# Designing an antibody Fv against the pilotin OutS

The binder covers a largely helical surface of OutS, a pilotin from Dickeya dadantii. Several helices and a few loop residues form this surface, which mixes nonpolar side chains with polar and charged ones.

Target sequence: CQTPAPVKNTASRSAASVPANEQISQLASLVAASKYLRVQCERSDLPDDGTILKTAVNVAVQKGWDTGRYQSLPQLSENLYQGLLKDGTPKATQCSSFNRTMTPFLDAMRTVR

Starting antibody Fv: VH: QVQLQESGPGLVKPSETLSLTCTVSGFSVQLSRWHWVRQAPGKGLEWLGVINMFGEATYNTPFTSRLTISVDTSKNQFSLKLSSVTAADTAVYYCAREIGSSLGHWGQGTLVTVSS VL: EIVLTQSPDFQSVTPKEKVTITCRASQSVSNYLHWYQQKPDQSPKLLIKHASTLESGIPSRFSGSGSGTDFTLTINSLEAEDAATYYCQQSNSLPFTFGQGTKLEIK

Residues are numbered sequentially along each chain shown, not by an antibody convention. All structures and outcomes here are computed predictions, not measurements, and real binding may differ. Each mutant is made from the best design so far and compared with it.

1. With heavy-chain R33Y and S101Y, the binder is predicted to hold the target less firmly than the starting design. Tyrosine rings replace a positive charge in CDR-H1 and a small polar side chain in CDR-H3. Neither design can be placed reliably on OutS, so contacts cannot explain the decline. Both substitutions are dropped.

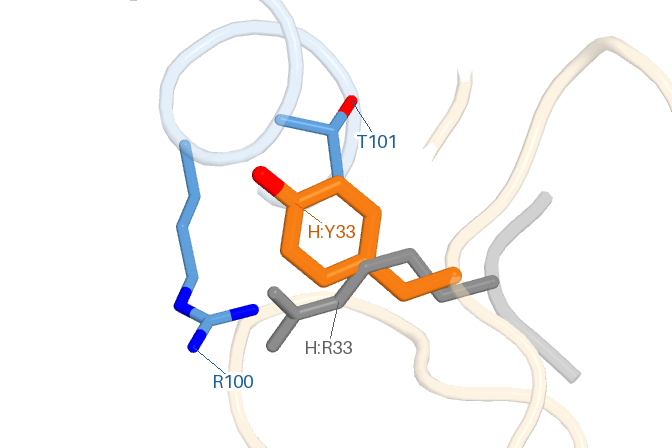
Heavy-chain R33Y, with the old side chain in gray, the new one in orange, and target Arg100 and Thr101 in blue. These views use one predicted model apiece and draw its polar contacts as dashes; the description keeps to bonds found in a majority of the models.

2. For heavy-chain G26D, the prediction is essentially unchanged binding. A flexible CDR-H1 glycine gives way to a negatively charged residue, but the binder's position on the target remains uncertain. Gly26 stays.

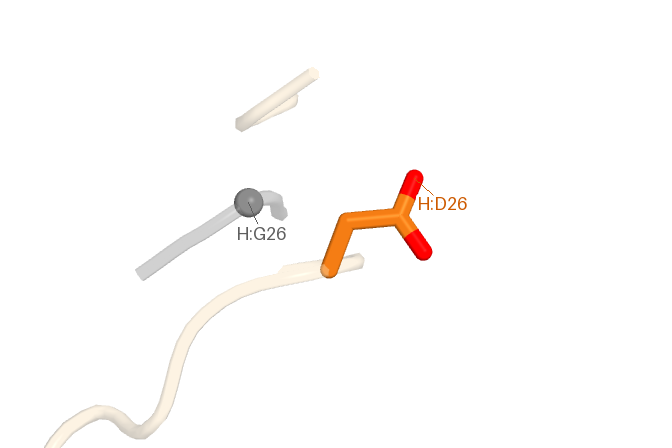
Heavy-chain G26D, with no target residue near enough to be drawn.

3. The mutant with heavy-chain T58M and S101E is expected to bind on par with the starting design. A longer nonpolar side chain in CDR-H2 and a carboxylate in CDR-H3 still yield no well-defined complex, and neither is kept.

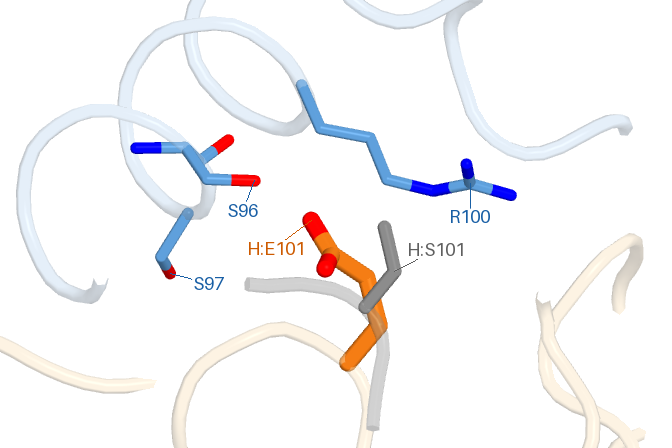
Heavy-chain S101E with target Ser96, Ser97 and Arg100.

4. With heavy-chain L31F, the binder is predicted to hold the target more firmly. A defined interface appears, in which Phe31 of CDR-H1 rests against target Ser29, Ala32, Leu84 and Phe98. The broad, flat ring probably fills this mostly hydrophobic patch better than a branched leucine, shielding it from water and anchoring the loop. This mutant becomes the best design so far.

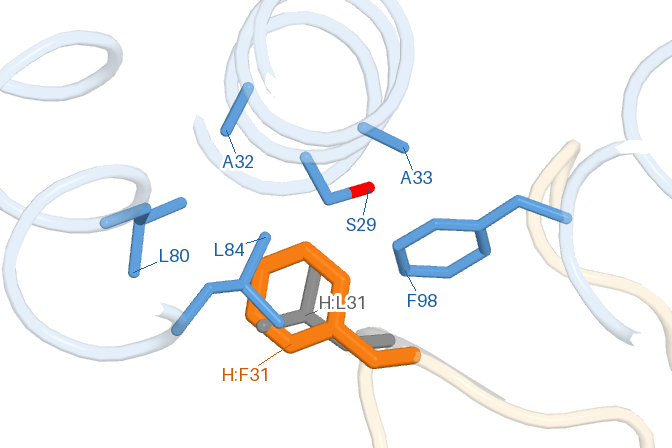
Heavy-chain L31F with target Ser29, Ala32, Ala33, Leu80, Leu84 and Phe98.

5. For heavy-chain F27L, predicted binding weakens relative to the best design so far. Phe27 lies against target Asp87, whereas with leucine the binder has no dependable placement. The ring may supply a useful contact surface, support the shape of CDR-H1, or both. Phe27 is retained.

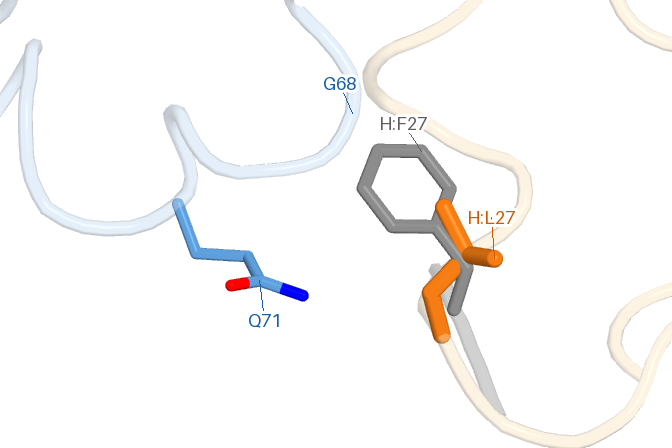
Heavy-chain F27L, with the old binder superimposed on the new pose, and target Gly68 and Gln71.

6. The mutant with heavy-chain M53L and I99T is expected to bind more strongly than the best design so far. In CDR-H2, Met53 contacts target Leu30, Phe98 and Met102; leucine keeps Phe98 and Met102 and trades Leu30 for Thr101. In CDR-H3, Thr99 only grazes target Thr93 and Ser97, as isoleucine does. The less flexible leucine may suit its nonpolar neighbours, or threonine may suit a lightly buried position, but the effects cannot be separated. Both substitutions are carried forward.

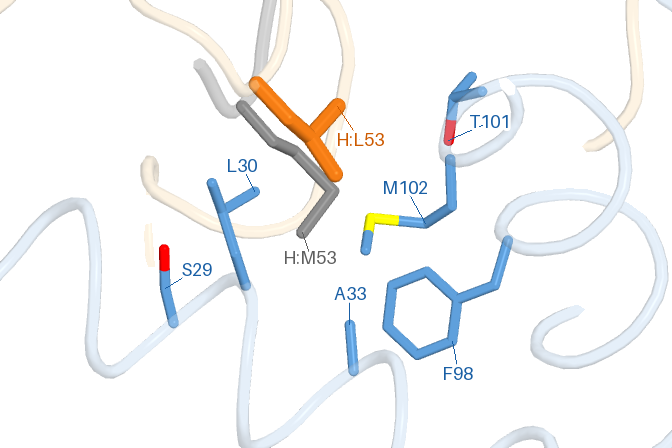
Heavy-chain M53L with target residues including Leu30, Phe98, Thr101 and Met102.

7. With heavy-chain F31H and E98L, the modelled binder holds the target far less firmly. Before the change, Phe31 nestles among target Ser29, Ala32, Leu80, Leu84 and Phe98, and heavy-chain Glu98 forms a salt bridge with target Arg100. Afterwards, no reliable complex emerges. A more polar ring in a hydrophobic patch and the loss of a charge pair are both plausible causes, though their shares are unknown. Neither substitution is kept.

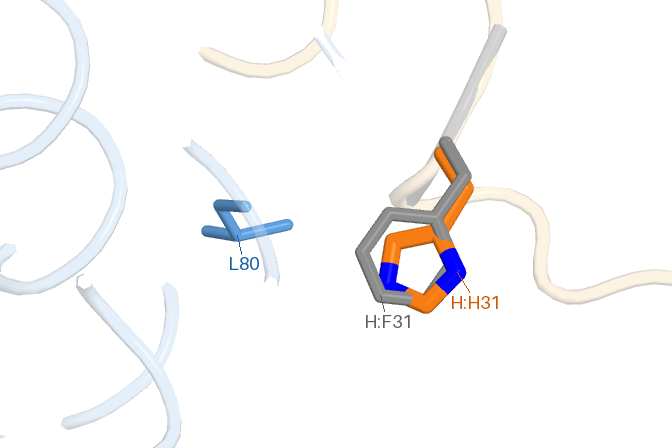
Heavy-chain F31H, with the old binder superimposed on the new pose, and target Leu80.

8. For light-chain S91F, the prediction is weaker binding. Ser91 of CDR-L3 hydrogen-bonds through its backbone to target Arg100. Phenylalanine preserves that bond and adds packing against the arginine, while heavy-chain Ala57, Thr58 and Tyr59 gain contacts with target Thr10 or Ser12. These gains do not explain the decline, and they show that a design with more contacts need not fare better. Ser91 stays.

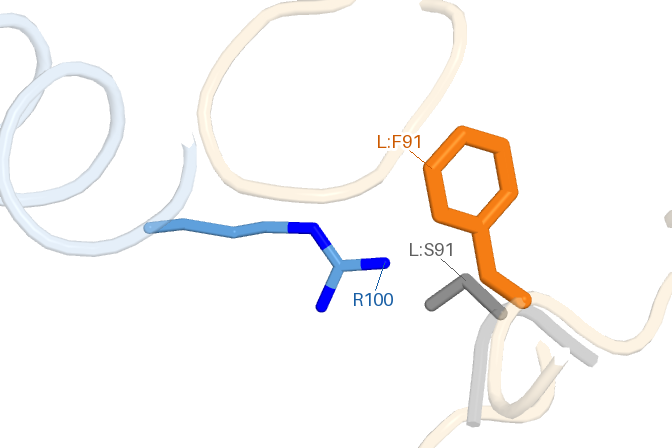
Light-chain S91F with target Arg100.

9. The heavy-chain Y59W mutant is expected to bind about as well as the best design so far. Tyr59 only brushes target Asn9, and tryptophan makes no consistent contact, which suggests a peripheral position. Elsewhere, heavy-chain Glu56 gains a salt bridge with target Lys63 and heavy-chain Thr73 meets target Ser25, without net benefit. Tyr59 is retained.

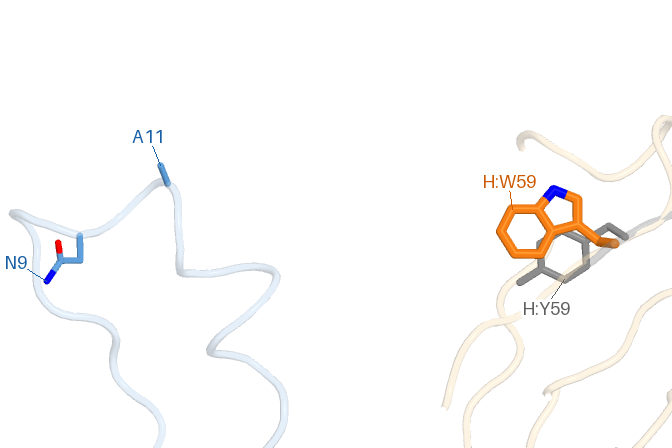
Heavy-chain Y59W with target Asn9 and Ala11.

10. With light-chain S91E, the binder is predicted to hold the target much less firmly. Serine's backbone bonds to target Arg100, so a negative charge might seem a natural partner, yet the mutant has no settled position on OutS. Since phenylalanine also fares worse, this site may favor a small side chain, and partly burying a carboxylate could add a further cost. The substitution is discarded.

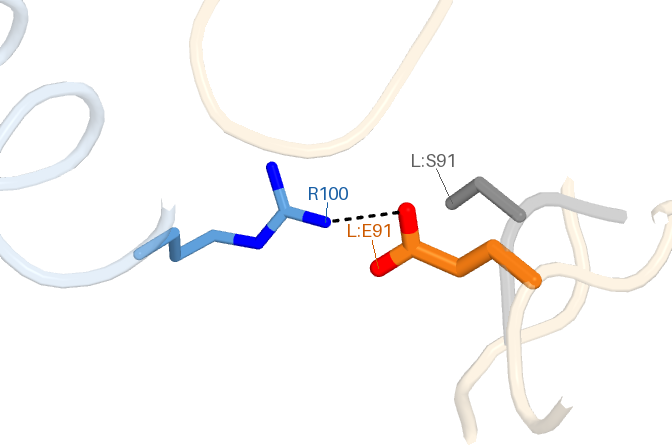
Light-chain S91E with target Arg100.

11. For heavy-chain Q30N and N52D, predicted binding improves greatly. Gln30 hydrogen-bonds to target Ser25 and lies against target Ser29. Asparagine, shorter by a methylene group, keeps these contacts and also hydrogen-bonds to Ser29, so its amide seems better placed for the hydroxyl groups. Heavy-chain position 52 has no persistent target contact as either residue, although aspartate could influence the shape or charge of CDR-H2. The gain belongs to the pair, and both are carried forward.

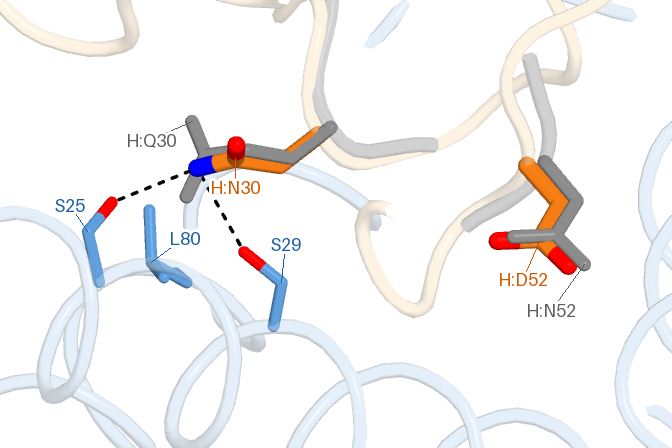
Heavy-chain Q30N and N52D with target Ser25, Ser29 and Leu80.

12. The heavy-chain F54M mutant is expected to bind more strongly than the best design so far. Phe54 of CDR-H2 touches target Leu30, Met102, Pro104 and Phe105. Methionine keeps Leu30 and Phe105, gives up the others, reaches target Val59 and hydrogen-bonds through its backbone to target Lys63. Its slender, flexible side chain probably follows this hydrophobic surface better than a rigid ring. Although heavy-chain Arg97 loses a hydrogen bond to target Thr89, the mutant becomes the best design so far.

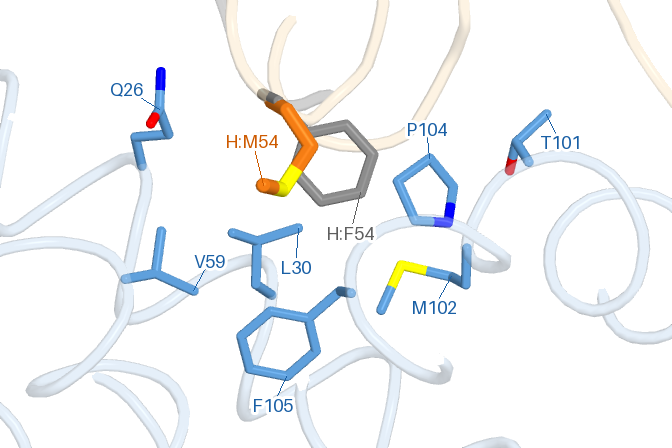
Heavy-chain F54M with target residues including Leu30, Val59, Met102, Pro104 and Phe105.

13. With heavy-chain S101Y and light-chain Y32E, the modelled binder holds the target less firmly. Heavy-chain Tyr101 keeps serine's packing against target Arg100 and adds a hydrogen bond to that residue's backbone. Light-chain position 32 only skims the arginine before and after. However, the binder shifts, losing the salt bridge from heavy-chain Glu98 to target Arg100 and the bond from the heavy-chain Gly100 backbone to target Ser97. These losses may outweigh both new polar contacts with target Lys8 and Glu22 and the separation of heavy-chain Arg33 from the like charge of Arg100. Neither substitution is kept.

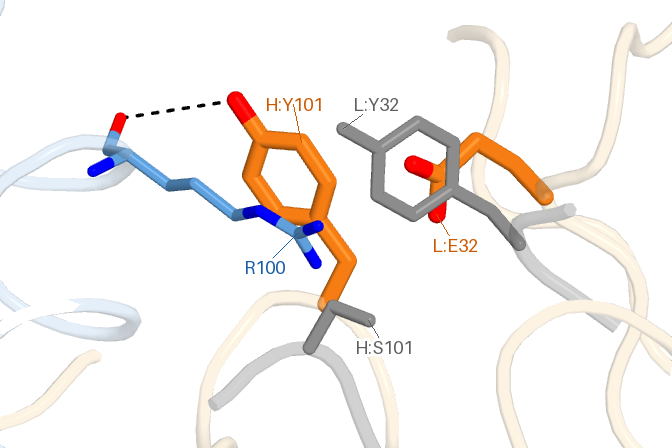
Heavy-chain S101Y and light-chain Y32E with target Arg100.

14. For heavy-chain V29I and M54L, predicted binding weakens sharply. Heavy-chain position 29 makes no lasting target contact in either form. Leu54 touches target Leu30, Val59 and Lys63, but lacks methionine's contact with Phe105 and its backbone bond to Lys63. The binder moves, gaining contacts with target Arg13 and Ser14, while heavy-chain Asn30, Arg33 and Leu53 lose theirs with target Ser25, Thr101 and Met102, respectively. Branched leucine may fit poorly, or the larger isoleucine may disturb CDR-H1. Both are dropped.

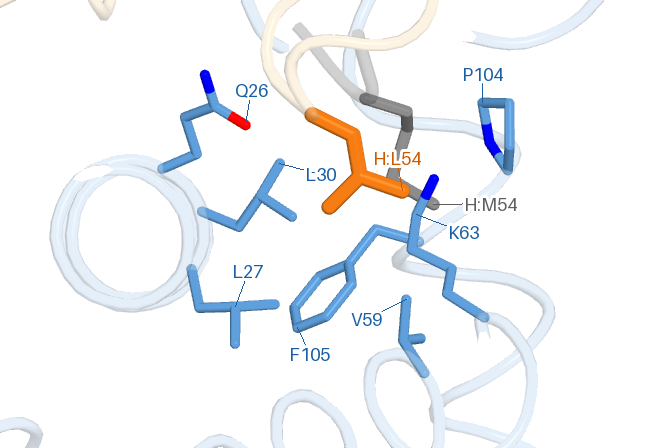
Heavy-chain M54L with target residues including Leu30, Val59, Lys63 and Phe105.

15. The heavy-chain M54Y mutant is expected to bind far more weakly than the best design so far. Tyrosine touches target Leu30, Pro104 and Phe105 and hydrogen-bonds to the backbone of target Thr101 and Met102, but gives up Val59 and Lys63. The binder shifts and engages target Asn9, Thr10 and Ala11. Meanwhile, heavy-chain Asn30 loses its bond to target Ser29, and heavy-chain Phe31 and Leu53 part from target Ala33 and Met102, respectively. Accommodating the ring and its hydroxyl apparently displaces more valuable contacts. Met54 stays.

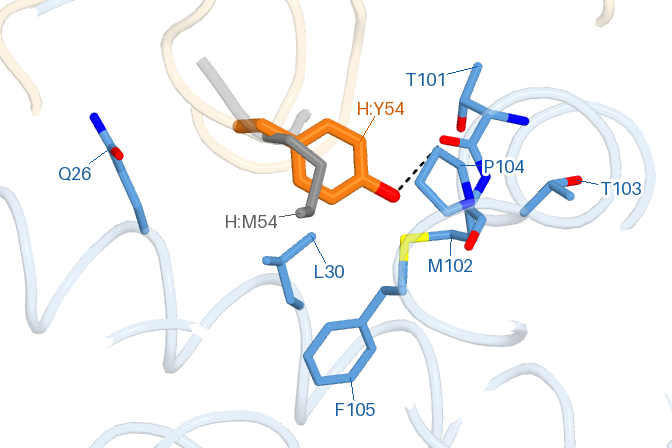
Heavy-chain M54Y with target residues including Leu30, Thr101, Met102, Pro104 and Phe105.

The best design overall is mutant 12, which carries heavy-chain Q30N, L31F, N52D, M53L, F54M and I99T. It is predicted to bind far better than the starting design, through a confidently modelled interface.

Final sequence: VH: QVQLQESGPGLVKPSETLSLTCTVSGFSVNFSRWHWVRQAPGKGLEWLGVIDLMGEATYNTPFTSRLTISVDTSKNQFSLKLSSVTAADTAVYYCARETGSSLGHWGQGTLVTVSS VL: EIVLTQSPDFQSVTPKEKVTITCRASQSVSNYLHWYQQKPDQSPKLLIKHASTLESGIPSRFSGSGSGTDFTLTINSLEAEDAATYYCQQSNSLPFTFGQGTKLEIK

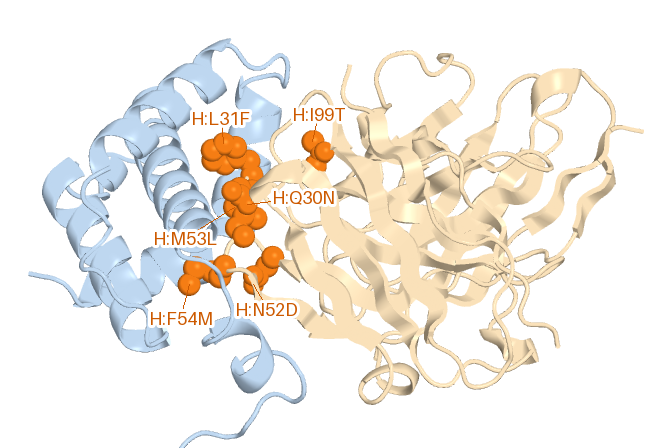
The whole final complex, with the target in pale blue, the binder in pale orange, and side chains that differ from the start as orange spheres.

Against OutS, the predictions favor a hydrophobic core supplied by CDR-H1 and CDR-H2. Heavy-chain position 31 suits a nonpolar aromatic ring, set against target Ala32, Ala33, Leu84 and Phe98. Heavy-chain position 54 suits a flexible, unbranched methionine that reaches target Leu30, Val59 and Phe105, and heavy-chain position 27 prefers phenylalanine to leucine beside target Asp87. Heavy-chain Leu53 on target Phe98 and Met102, and the short amide of heavy-chain Asn30 at target Ser25 and Ser29, also appear favorable, though each is tested only alongside another substitution.

The polar part of the interface centres on target Arg100, which is met by the negative charge of heavy-chain Glu98, the small heavy-chain Ser101 and the backbone of light-chain Ser91. Heavy-chain Glu56 adds a salt bridge to target Lys63. The predictions disfavor a bulky or acidic residue at light-chain position 91, a ring at heavy-chain position 54 (especially tyrosine), and substitutions that gain contacts at the rim while pulling the binder away from these central ones.